# Mutating a minibinder against a metal-binding protein

The target is a metal-binding protein, or possibly one domain of it.

Target sequence: MGERTEILVCIKCKRGTDVTDDGERPGQRLFDELQARGLPEGLDLRAVECLQNCDSGCSVALRGGGDKWTYLYGNLHEASHLDTLIEGAALYHETSDGLIPWRTRPEHFKRNCIARIPPLEDNNG

Starting binder: GFKGMSFKDAAFDVIDIMEYLFNKGAPTFSKKEFQAGVDFVKEQMLELKKVFSASEIREYMNDFLRQFKNDHHPLVRSGAKELRKFLASL

A model of the two together, with the target as the first chain:
């Protein structure tokens, strides 16, 4: 059983100052839409309160354990990026190190990477 | 060389080299070894220029390099900056 991939969604994202009629934030909608869609095996969804990226909202982190890079992506929209995010997270999951090859990386991930964080555990063989 | 290749295939071959250099090389290479890798990438960009336009090369390579602008590793930041400067002179 391999390491699971966590999709960390900032649920407090307001995507600027726009708030829905019922007061639900865009980040919460993104989380809810991902949850409703259902994720492939090995992927887990996790809500987080803030990723400190309001200017690049909504934002998501991909995390896969101590041996993998962690990636923070922004400008994610629940109406347009669900498939991209699920596909990209699945690609991330299949890597050994969290590094999706550029050749196959989703276009949104190529243009909207906020940060990449090295593995917690050194992967020096 | 890249003669006879599509631009996309040729560009991704050079990008594969940069991916290795920045993701695997930087954590393990000496500064001297890392610089030799950067110099090799420049040579590959010059080889691309023999067959493809500078405009296409800059577009694809700079798009890839943007991810490293604020990288945590100083060799990666400086290497990416050096390659962006080289591409501008291409």
């Amino acid at each position: 059983m391999g390491e699971r991939t966590e999709i960390l969604v900032c649920i407090k994202c307001k995507r600027g100052t726009d708030v829905t009629d019922d007061g639900e934030r865009p980040g919460q909608r993104l989380f809810d839409e991902l949850q409703a869609r259902g994720l492939p095996e090995g992927l887990d969804l996790r809500a987080v309160e803030c990723l400190q990226n309001c200017d690049s909202g909504c934002s998501v982190a991909l995390r896969g354990g101590g041996d993998k890079w962690t990636y923070l992506y922004g400008n994610l929209h629940e109406a347009s990026h669900l498939d991209t995010l699920i596909e990209g997270a699945a690609l991330y999951h299949e890597t050994s190190d969290g590094l999706i090859p550029w050749r196959t990386r989703p276009e949104h991930f190529k243009r909207n990477c906020i940060a990449r964080i090295p593995p917690l555990e050194d992967n020096n063989g | 060389g890249f003669k006879g290749m599509s631009f996309k295939d040729a560009a991704f071959d050079v990008i594969d080299i940069m991916e290795y250099l920045f993701n695997k090389g930087a954590p393990t290479f000496s500064k001297k070894e890392f610089q030799a890798g950067v110099d090799f990438v420049k040579e590959q960009m010059l080889e691309l220029k023999k067959v493809f336009s500078a405009s296409e090369i800059r577009e694809y390579m700079n798009d890839f390099l943007r991810q490293f602008k604020n990288d945590h590793h100083p060799l990666v930041r400086s290497g990416a900056k050096e390659l962006r400067k080289f591409l501008a002179s291409l």

Every structure and outcome here is a model's prediction, and none has been tested experimentally.

## F12V

From what the model says, F12V likely diminishes binding relative to the starting design. Phe12, on the binder's first helix, rests against the target's Trp102 and Arg103. Valine still reaches the arginine but loses the tryptophan, which suggests that its short, branched side chain cannot cover the surface an aromatic ring does. Phe12 stays.

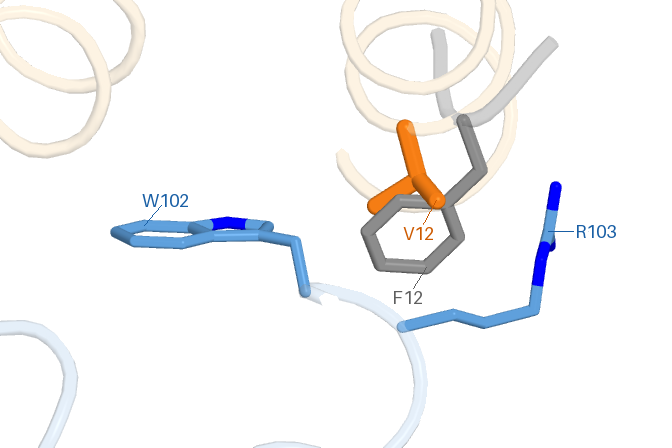
F12V beside the target's Trp102 and Arg103, with the old side chain in gray, the new one in orange and target residues in blue. In every panel, a dashed line is a polar contact in that particular model; only those that persist from model to model count as bonds in the text.

## D16F

After D16F, the binder is predicted to hold the target more loosely than the starting design does. Asp16, also on helix 1, forms a salt bridge with the target's Arg103. Phenylalanine finds no lasting contact, and the binder's Asp13 loses its own bridge to that arginine. A negative charge seems more useful here than a hydrophobic ring, and the mutation is dropped.

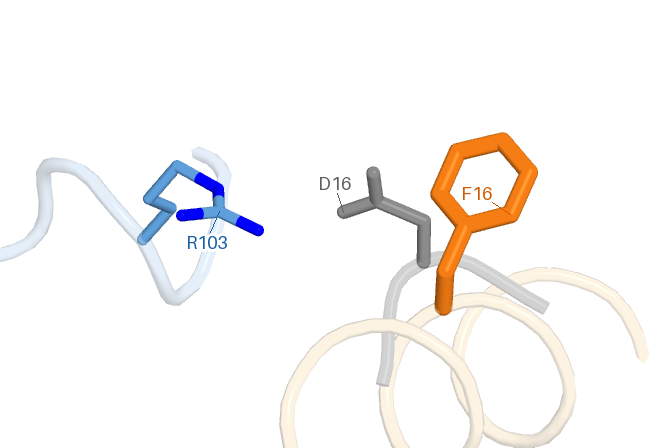
D16F with the target's Arg103.

## F12Y+Y60E

The F12Y+Y60E mutant's engagement with the target likely intensifies compared with the start. The binder's Tyr12 keeps the ring against the target's Trp102 and Arg103, and adds a hydrogen bond to the target's Lys110. On binder helix 3, Tyr60 has no stable partner across the interface, whereas Glu60 hydrogen-bonds to Trp102.

Either new bond could account for the gain, since the mutations arrive together. Both are carried forward as the best design so far.

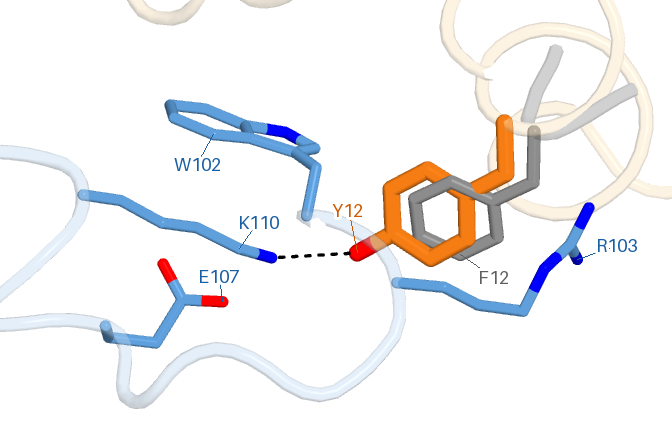
F12Y among the target's Trp102, Arg103, Glu107 and Lys110.

## I15V+E19R

In the I15V+E19R mutant, predicted recognition of the target is far poorer than in the best design so far. On binder helix 1, Ile15 lies against the target's Trp102, while Glu19 nestles against the target's Pro101 and Trp102 and hydrogen-bonds to the tryptophan's backbone.

The model cannot place the mutant reliably, so its contacts are unknown. Valine offers less hydrophobic surface, and arginine cannot accept a backbone hydrogen bond as glutamate can. Either could hurt, and neither is kept.

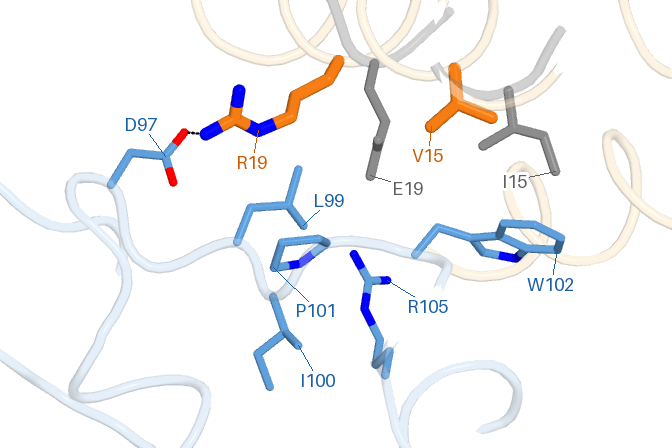
I15V+E19R with the target's Asp97, Leu99, Ile100, Pro101, Trp102 and Arg105.

## N23V

According to the model, N23V likely diminishes binding by a large margin. Asn23, on binder helix 1, touches the target's Leu99 and hydrogen-bonds to its Arg116. Valine preserves the leucine contact but has no polar group to offer the arginine. A new salt bridge between the binder's Glu60 and the target's Arg111 does not compensate. The lost hydrogen bond is the probable cause, and Asn23 stays.

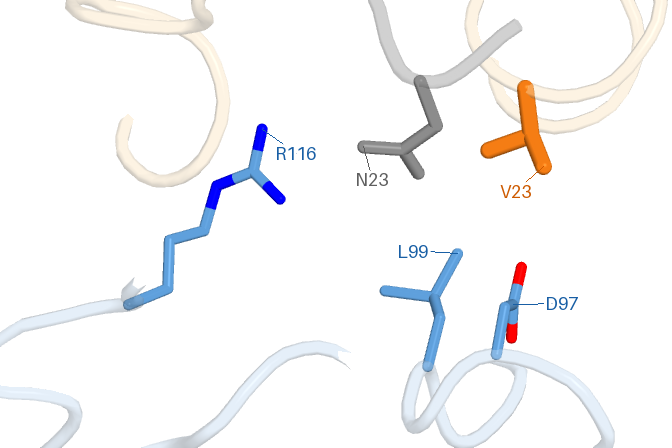
N23V near the target's Asp97, Leu99 and Arg116.

## D13Y

After D13Y, the binder is expected to hold on about as tightly as the best design so far does. Asp13 on helix 1 pairs with the target's Arg103, which tyrosine only grazes. This salt bridge appears dispensable, perhaps because the binder's Asp16 also serves that arginine. The mutation is not adopted.

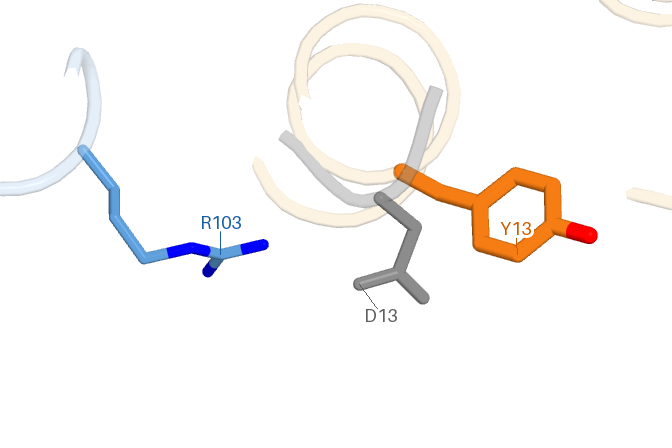
D13Y next to the target's Arg103.

## D63L

The D63L mutant likely engages the target more strongly. Asp63, on binder helix 3, touches the target's Trp102 and forms a salt bridge with its Arg111. Leucine gives up the charge pair but fits against both residues and the target's Lys110. The binder's Gln67 also gains a hydrogen bond to the target's Arg116.

Lysine and arginine carry their charges on long hydrocarbon stems, which, beside a tryptophan, plausibly make a good seat for leucine. D63L joins the best design so far.

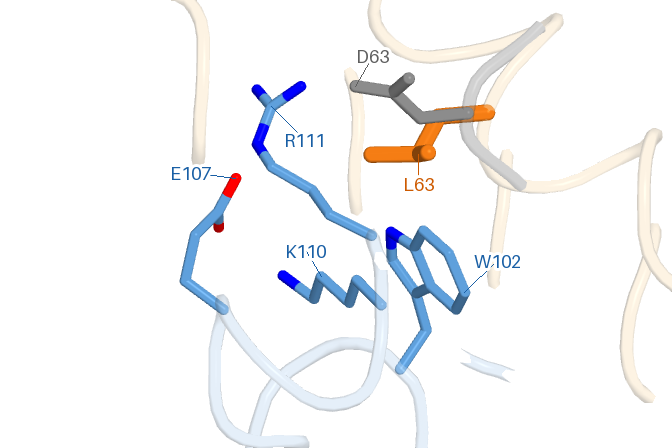
D63L among the target's Trp102, Glu107, Lys110 and Arg111.

## P27Q

In the P27Q mutant, modelled recognition of the target roughly equals that of the best design so far. Position 27 lies in a binder loop, where neither proline nor glutamine makes a persistent contact with the target. Swapping a rigid residue for a flexible one apparently matters little here, and Pro27 remains.

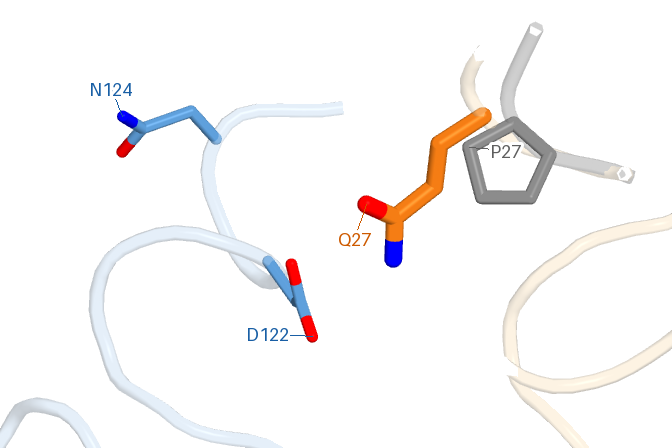
P27Q with the target's Asp122 and Asn124.

## R84K

Going by the model, R84K likely has no real effect on binding. The swap conserves a positive charge on binder helix 4, and neither side chain engages the target. The hydrogen bond from the binder's Gln67 to the target's Arg116 disappears, hinting that it contributes little. Arg84 is retained.

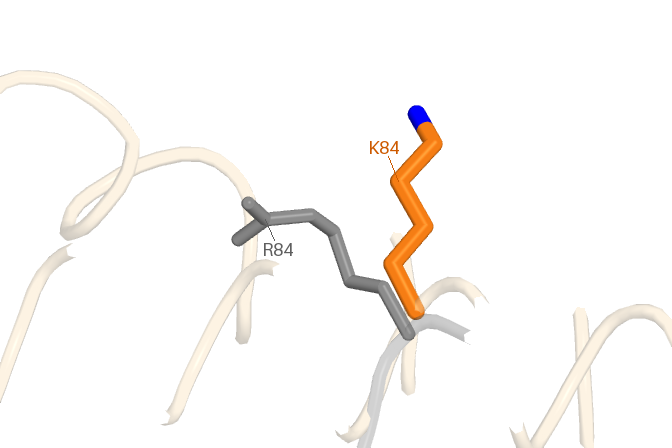
R84K, with no target residue close enough to draw.

## Q67E

After Q67E, the binder is predicted to grip the target more tightly than the best design so far does. Gln67, on helix 3, hydrogen-bonds to the target's Arg116. Glutamate forms salt bridges with the target's Arg105 and Arg116, hydrogen-bonds to its Tyr71, and settles against its Tyr71, Cys113 and Arg116.

The two side chains are nearly the same size, so the gain probably comes from putting a negative charge between arginines. Q67E is carried forward alongside F12Y+Y60E+D63L.

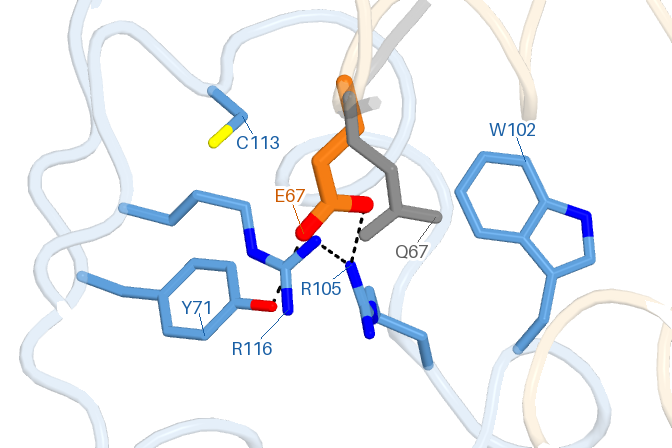
Q67E among the target's Tyr71, Trp102, Arg105, Cys113 and Arg116.

## L63D

With L63D, engagement with the target likely fades. Returning binder position 63 to aspartate restores the salt bridge to the target's Arg111 and keeps contact with its Trp102, but gives up the packing against its Lys110. This agrees with the earlier swap in the opposite direction: nonpolar coverage seems worth more here than a charge pair. Leu63 stays.

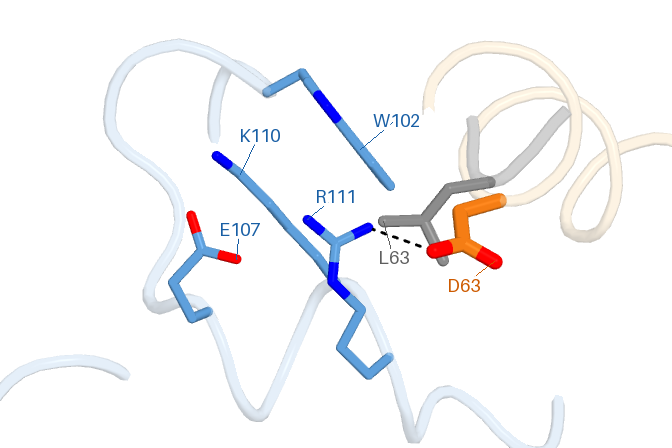
L63D beside the target's Trp102, Glu107, Lys110 and Arg111.

## L63W+F64H

In the L63W+F64H mutant, computed recognition is poorer than in the best design so far. On binder helix 3, Trp63 keeps leucine's contacts with the target's Trp102 and Arg111 but misses its Lys110. His64, like Phe64, leans on Trp102.

Elsewhere, the binder's Arg66 loses a hydrogen bond to the backbone of the target's Arg111, and Glu67 trades its salt bridge with the target's Arg116 for a backbone hydrogen bond. New links from the binder's Glu60 and His72 to the target's Arg111 and Asp122, respectively, do not make up the difference. Extra bulk at 63 or polarity at 64 could be responsible, and both mutations are dropped.

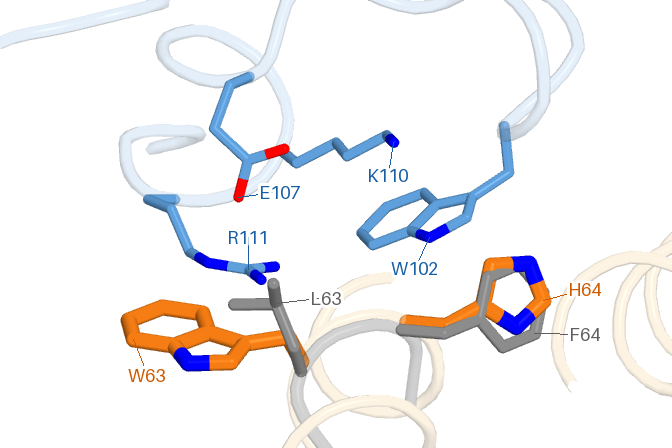
L63W+F64H with the target's Trp102, Glu107, Lys110 and Arg111.

## F64Q

The model indicates that F64Q likely weakens binding. Glutamine still touches the target's Trp102, but the binder's Glu19 slips off the target's Pro101, and its Glu67 loses the salt bridge to the target's Arg116. Phenylalanine's rigid, hydrophobic ring may hold the surrounding interface in register better than a polar side chain does. Phe64 is kept.

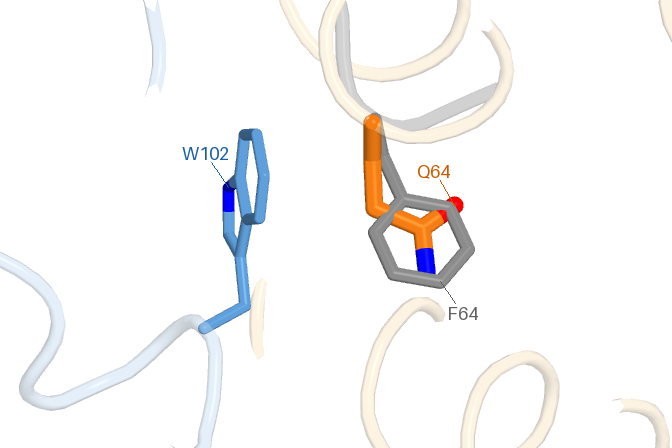
F64Q beside the target's Trp102.

## E19K+L63F

After E19K+L63F, the binder is predicted to hold on far more loosely than the best design so far does. Its Lys19 touches the target's Leu99, abandoning glutamate's contacts with Pro101 and Trp102, backbone hydrogen bond included. Its Phe63 meets the target's Trp102 and Arg111 but not Lys110, and its Glu67 no longer forms a salt bridge with the target's Arg116.

The charge reversal looks the more disruptive change, though this mutant cannot separate the two. Neither is adopted.

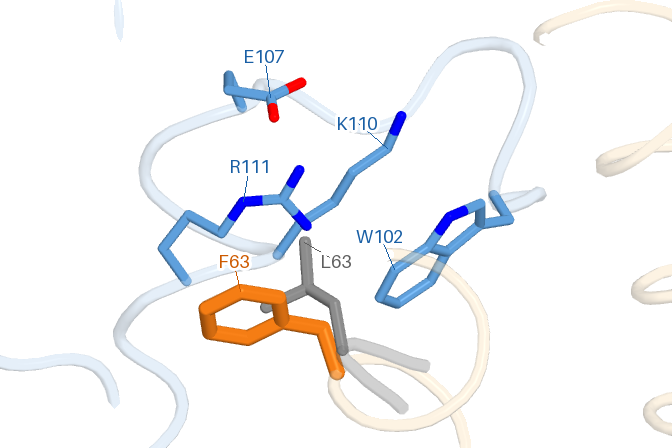
L63F among the target's Trp102, Glu107, Lys110 and Arg111.

## E60Q+E67G

The E60Q+E67G mutant's engagement with the target likely weakens. On binder helix 3, Gln60 loses the hydrogen bond to the target's Trp102, and Gly67 has no side chain to maintain the network with the target's Tyr71, Arg105, Cys113 and Arg116. The binder's Phe68 and His72 also come away from the target's Arg116 and Pro118, respectively.

Glycine may loosen the helix too, but each mutation's share of the loss is unknown. Both glutamates stay.

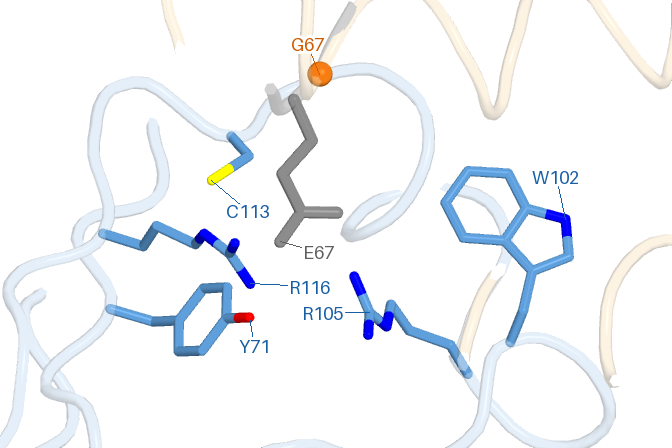
E67G with the target's Tyr71, Trp102, Arg105, Cys113 and Arg116.

## D13S

In the D13S mutant, predicted recognition is on a par with the best design so far. Serine merely brushes the target's Arg103, where aspartate makes a salt bridge. With both small serine and large tyrosine tolerated, binder position 13 looks permissive. Asp13 is left in place.

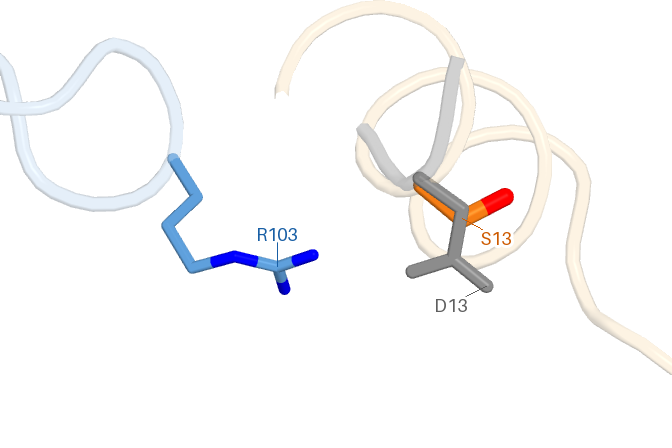
D13S next to the target's Arg103.

## E19K

From what the model says, E19K alone likely diminishes binding severely. The binder's Lys19 only skims the target's Leu99 and Pro101, and the hydrogen bond to the target's Trp102 backbone is gone. The binder's Asn23 also lets go of the target's Leu99 and Arg116, as does the binder's Lys24 of the target's Asp97.

On binder helix 3, Glu59 and Glu60 gain salt bridges to the target's Arg111 and Lys110, respectively, though Glu60 also nears the target's like-charged Glu107. Glu19 apparently anchors its stretch of helix 1, and losing it is enough for a large predicted drop without L63F. It stays.

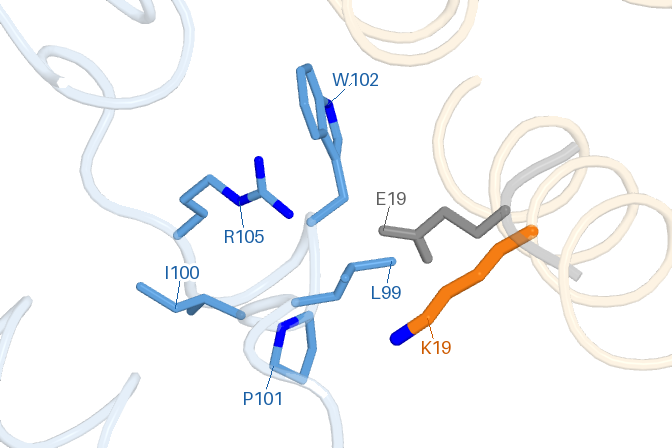
E19K with the target's Leu99, Ile100, Pro101, Trp102 and Arg105.

## D13E+D71W

After D13E+D71W, the binder is expected to hold the target more loosely than the best design so far does. Its Glu13 preserves the salt bridge to the target's Arg103. In a binder loop, Trp71 replaces aspartate's bridge to the target's Arg116 with packing against the target's Trp69, Leu99 and Arg116.

The binder's Asn23 loses that same leucine and arginine, and its Lys24 parts from the target's Asp97. A new salt bridge from binder Glu59 to target Arg111 and a backbone hydrogen bond between binder Glu67 and target Arg116 fail to offset this. Crowding by tryptophan is the likelier explanation, though D71W is not tried alone. Both mutations are dropped.

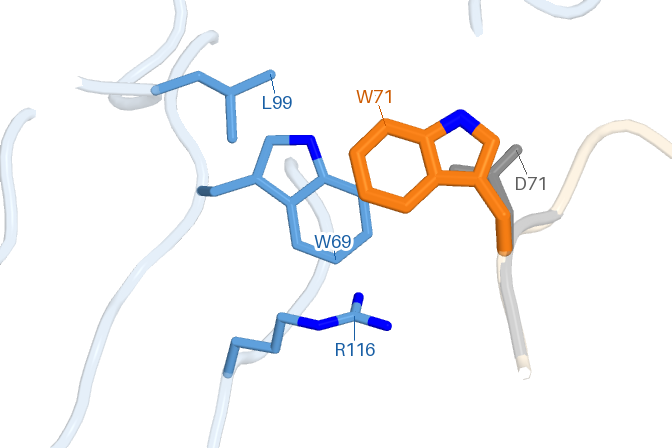
D71W near the target's Trp69, Leu99 and Arg116, with the old binder laid onto the new pose.

## The final design: F12Y+Y60E+D63L+Q67E

The best design overall is the one reached with Q67E. It is predicted to bind far better than the start, with a confidently modelled interface.

Final binder: GFKGMSFKDAAYDVIDIMEYLFNKGAPTFSKKEFQAGVDFVKEQMLELKKVFSASEIREEMNLFLREFKNDHHPLVRSGAKELRKFLASL

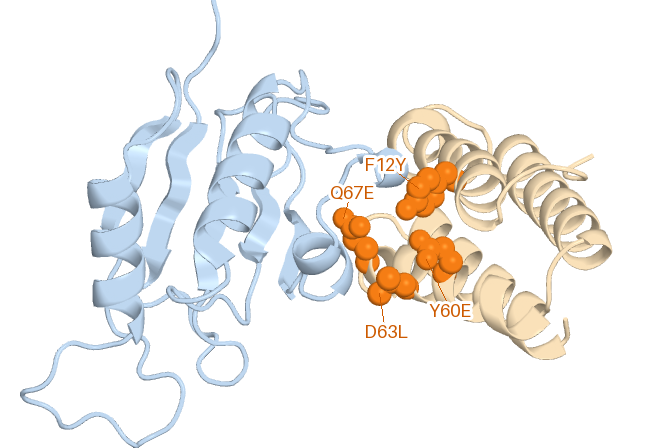
The final complex, with the target in pale blue, the binder in pale orange and side chains that differ from the start as orange spheres.

## What this target wants from a binder

The predictions favor surrounding the target's Trp102 with hydrophobic and aromatic side chains: the binder's Tyr12, Ile15, Leu63 and Phe64. Tyr12 and Glu60 add hydrogen bonds and help when introduced as a pair.

They also favor well-placed polar groups. On the binder, that means Glu19 for the target's Trp102 backbone, Asn23 for its Arg116, Asp16 for its Arg103, and Glu67 between its Arg105 and Arg116, with Asp71 also pairing with the latter. Binder positions 13, 27 and 84 tolerate the substitutions tried.

The largest predicted losses come with a positive charge at binder position 19 or valine at 23. Valine at 12, phenylalanine at 16 and glutamine at 64 are also best avoided, while larger rings at 63 or 71 and glycine at 67 are suspect, though tried only in pairs. Finally, a nearby arginine does not always call for an acid: the model prefers glutamate at 67, but leucine at 63.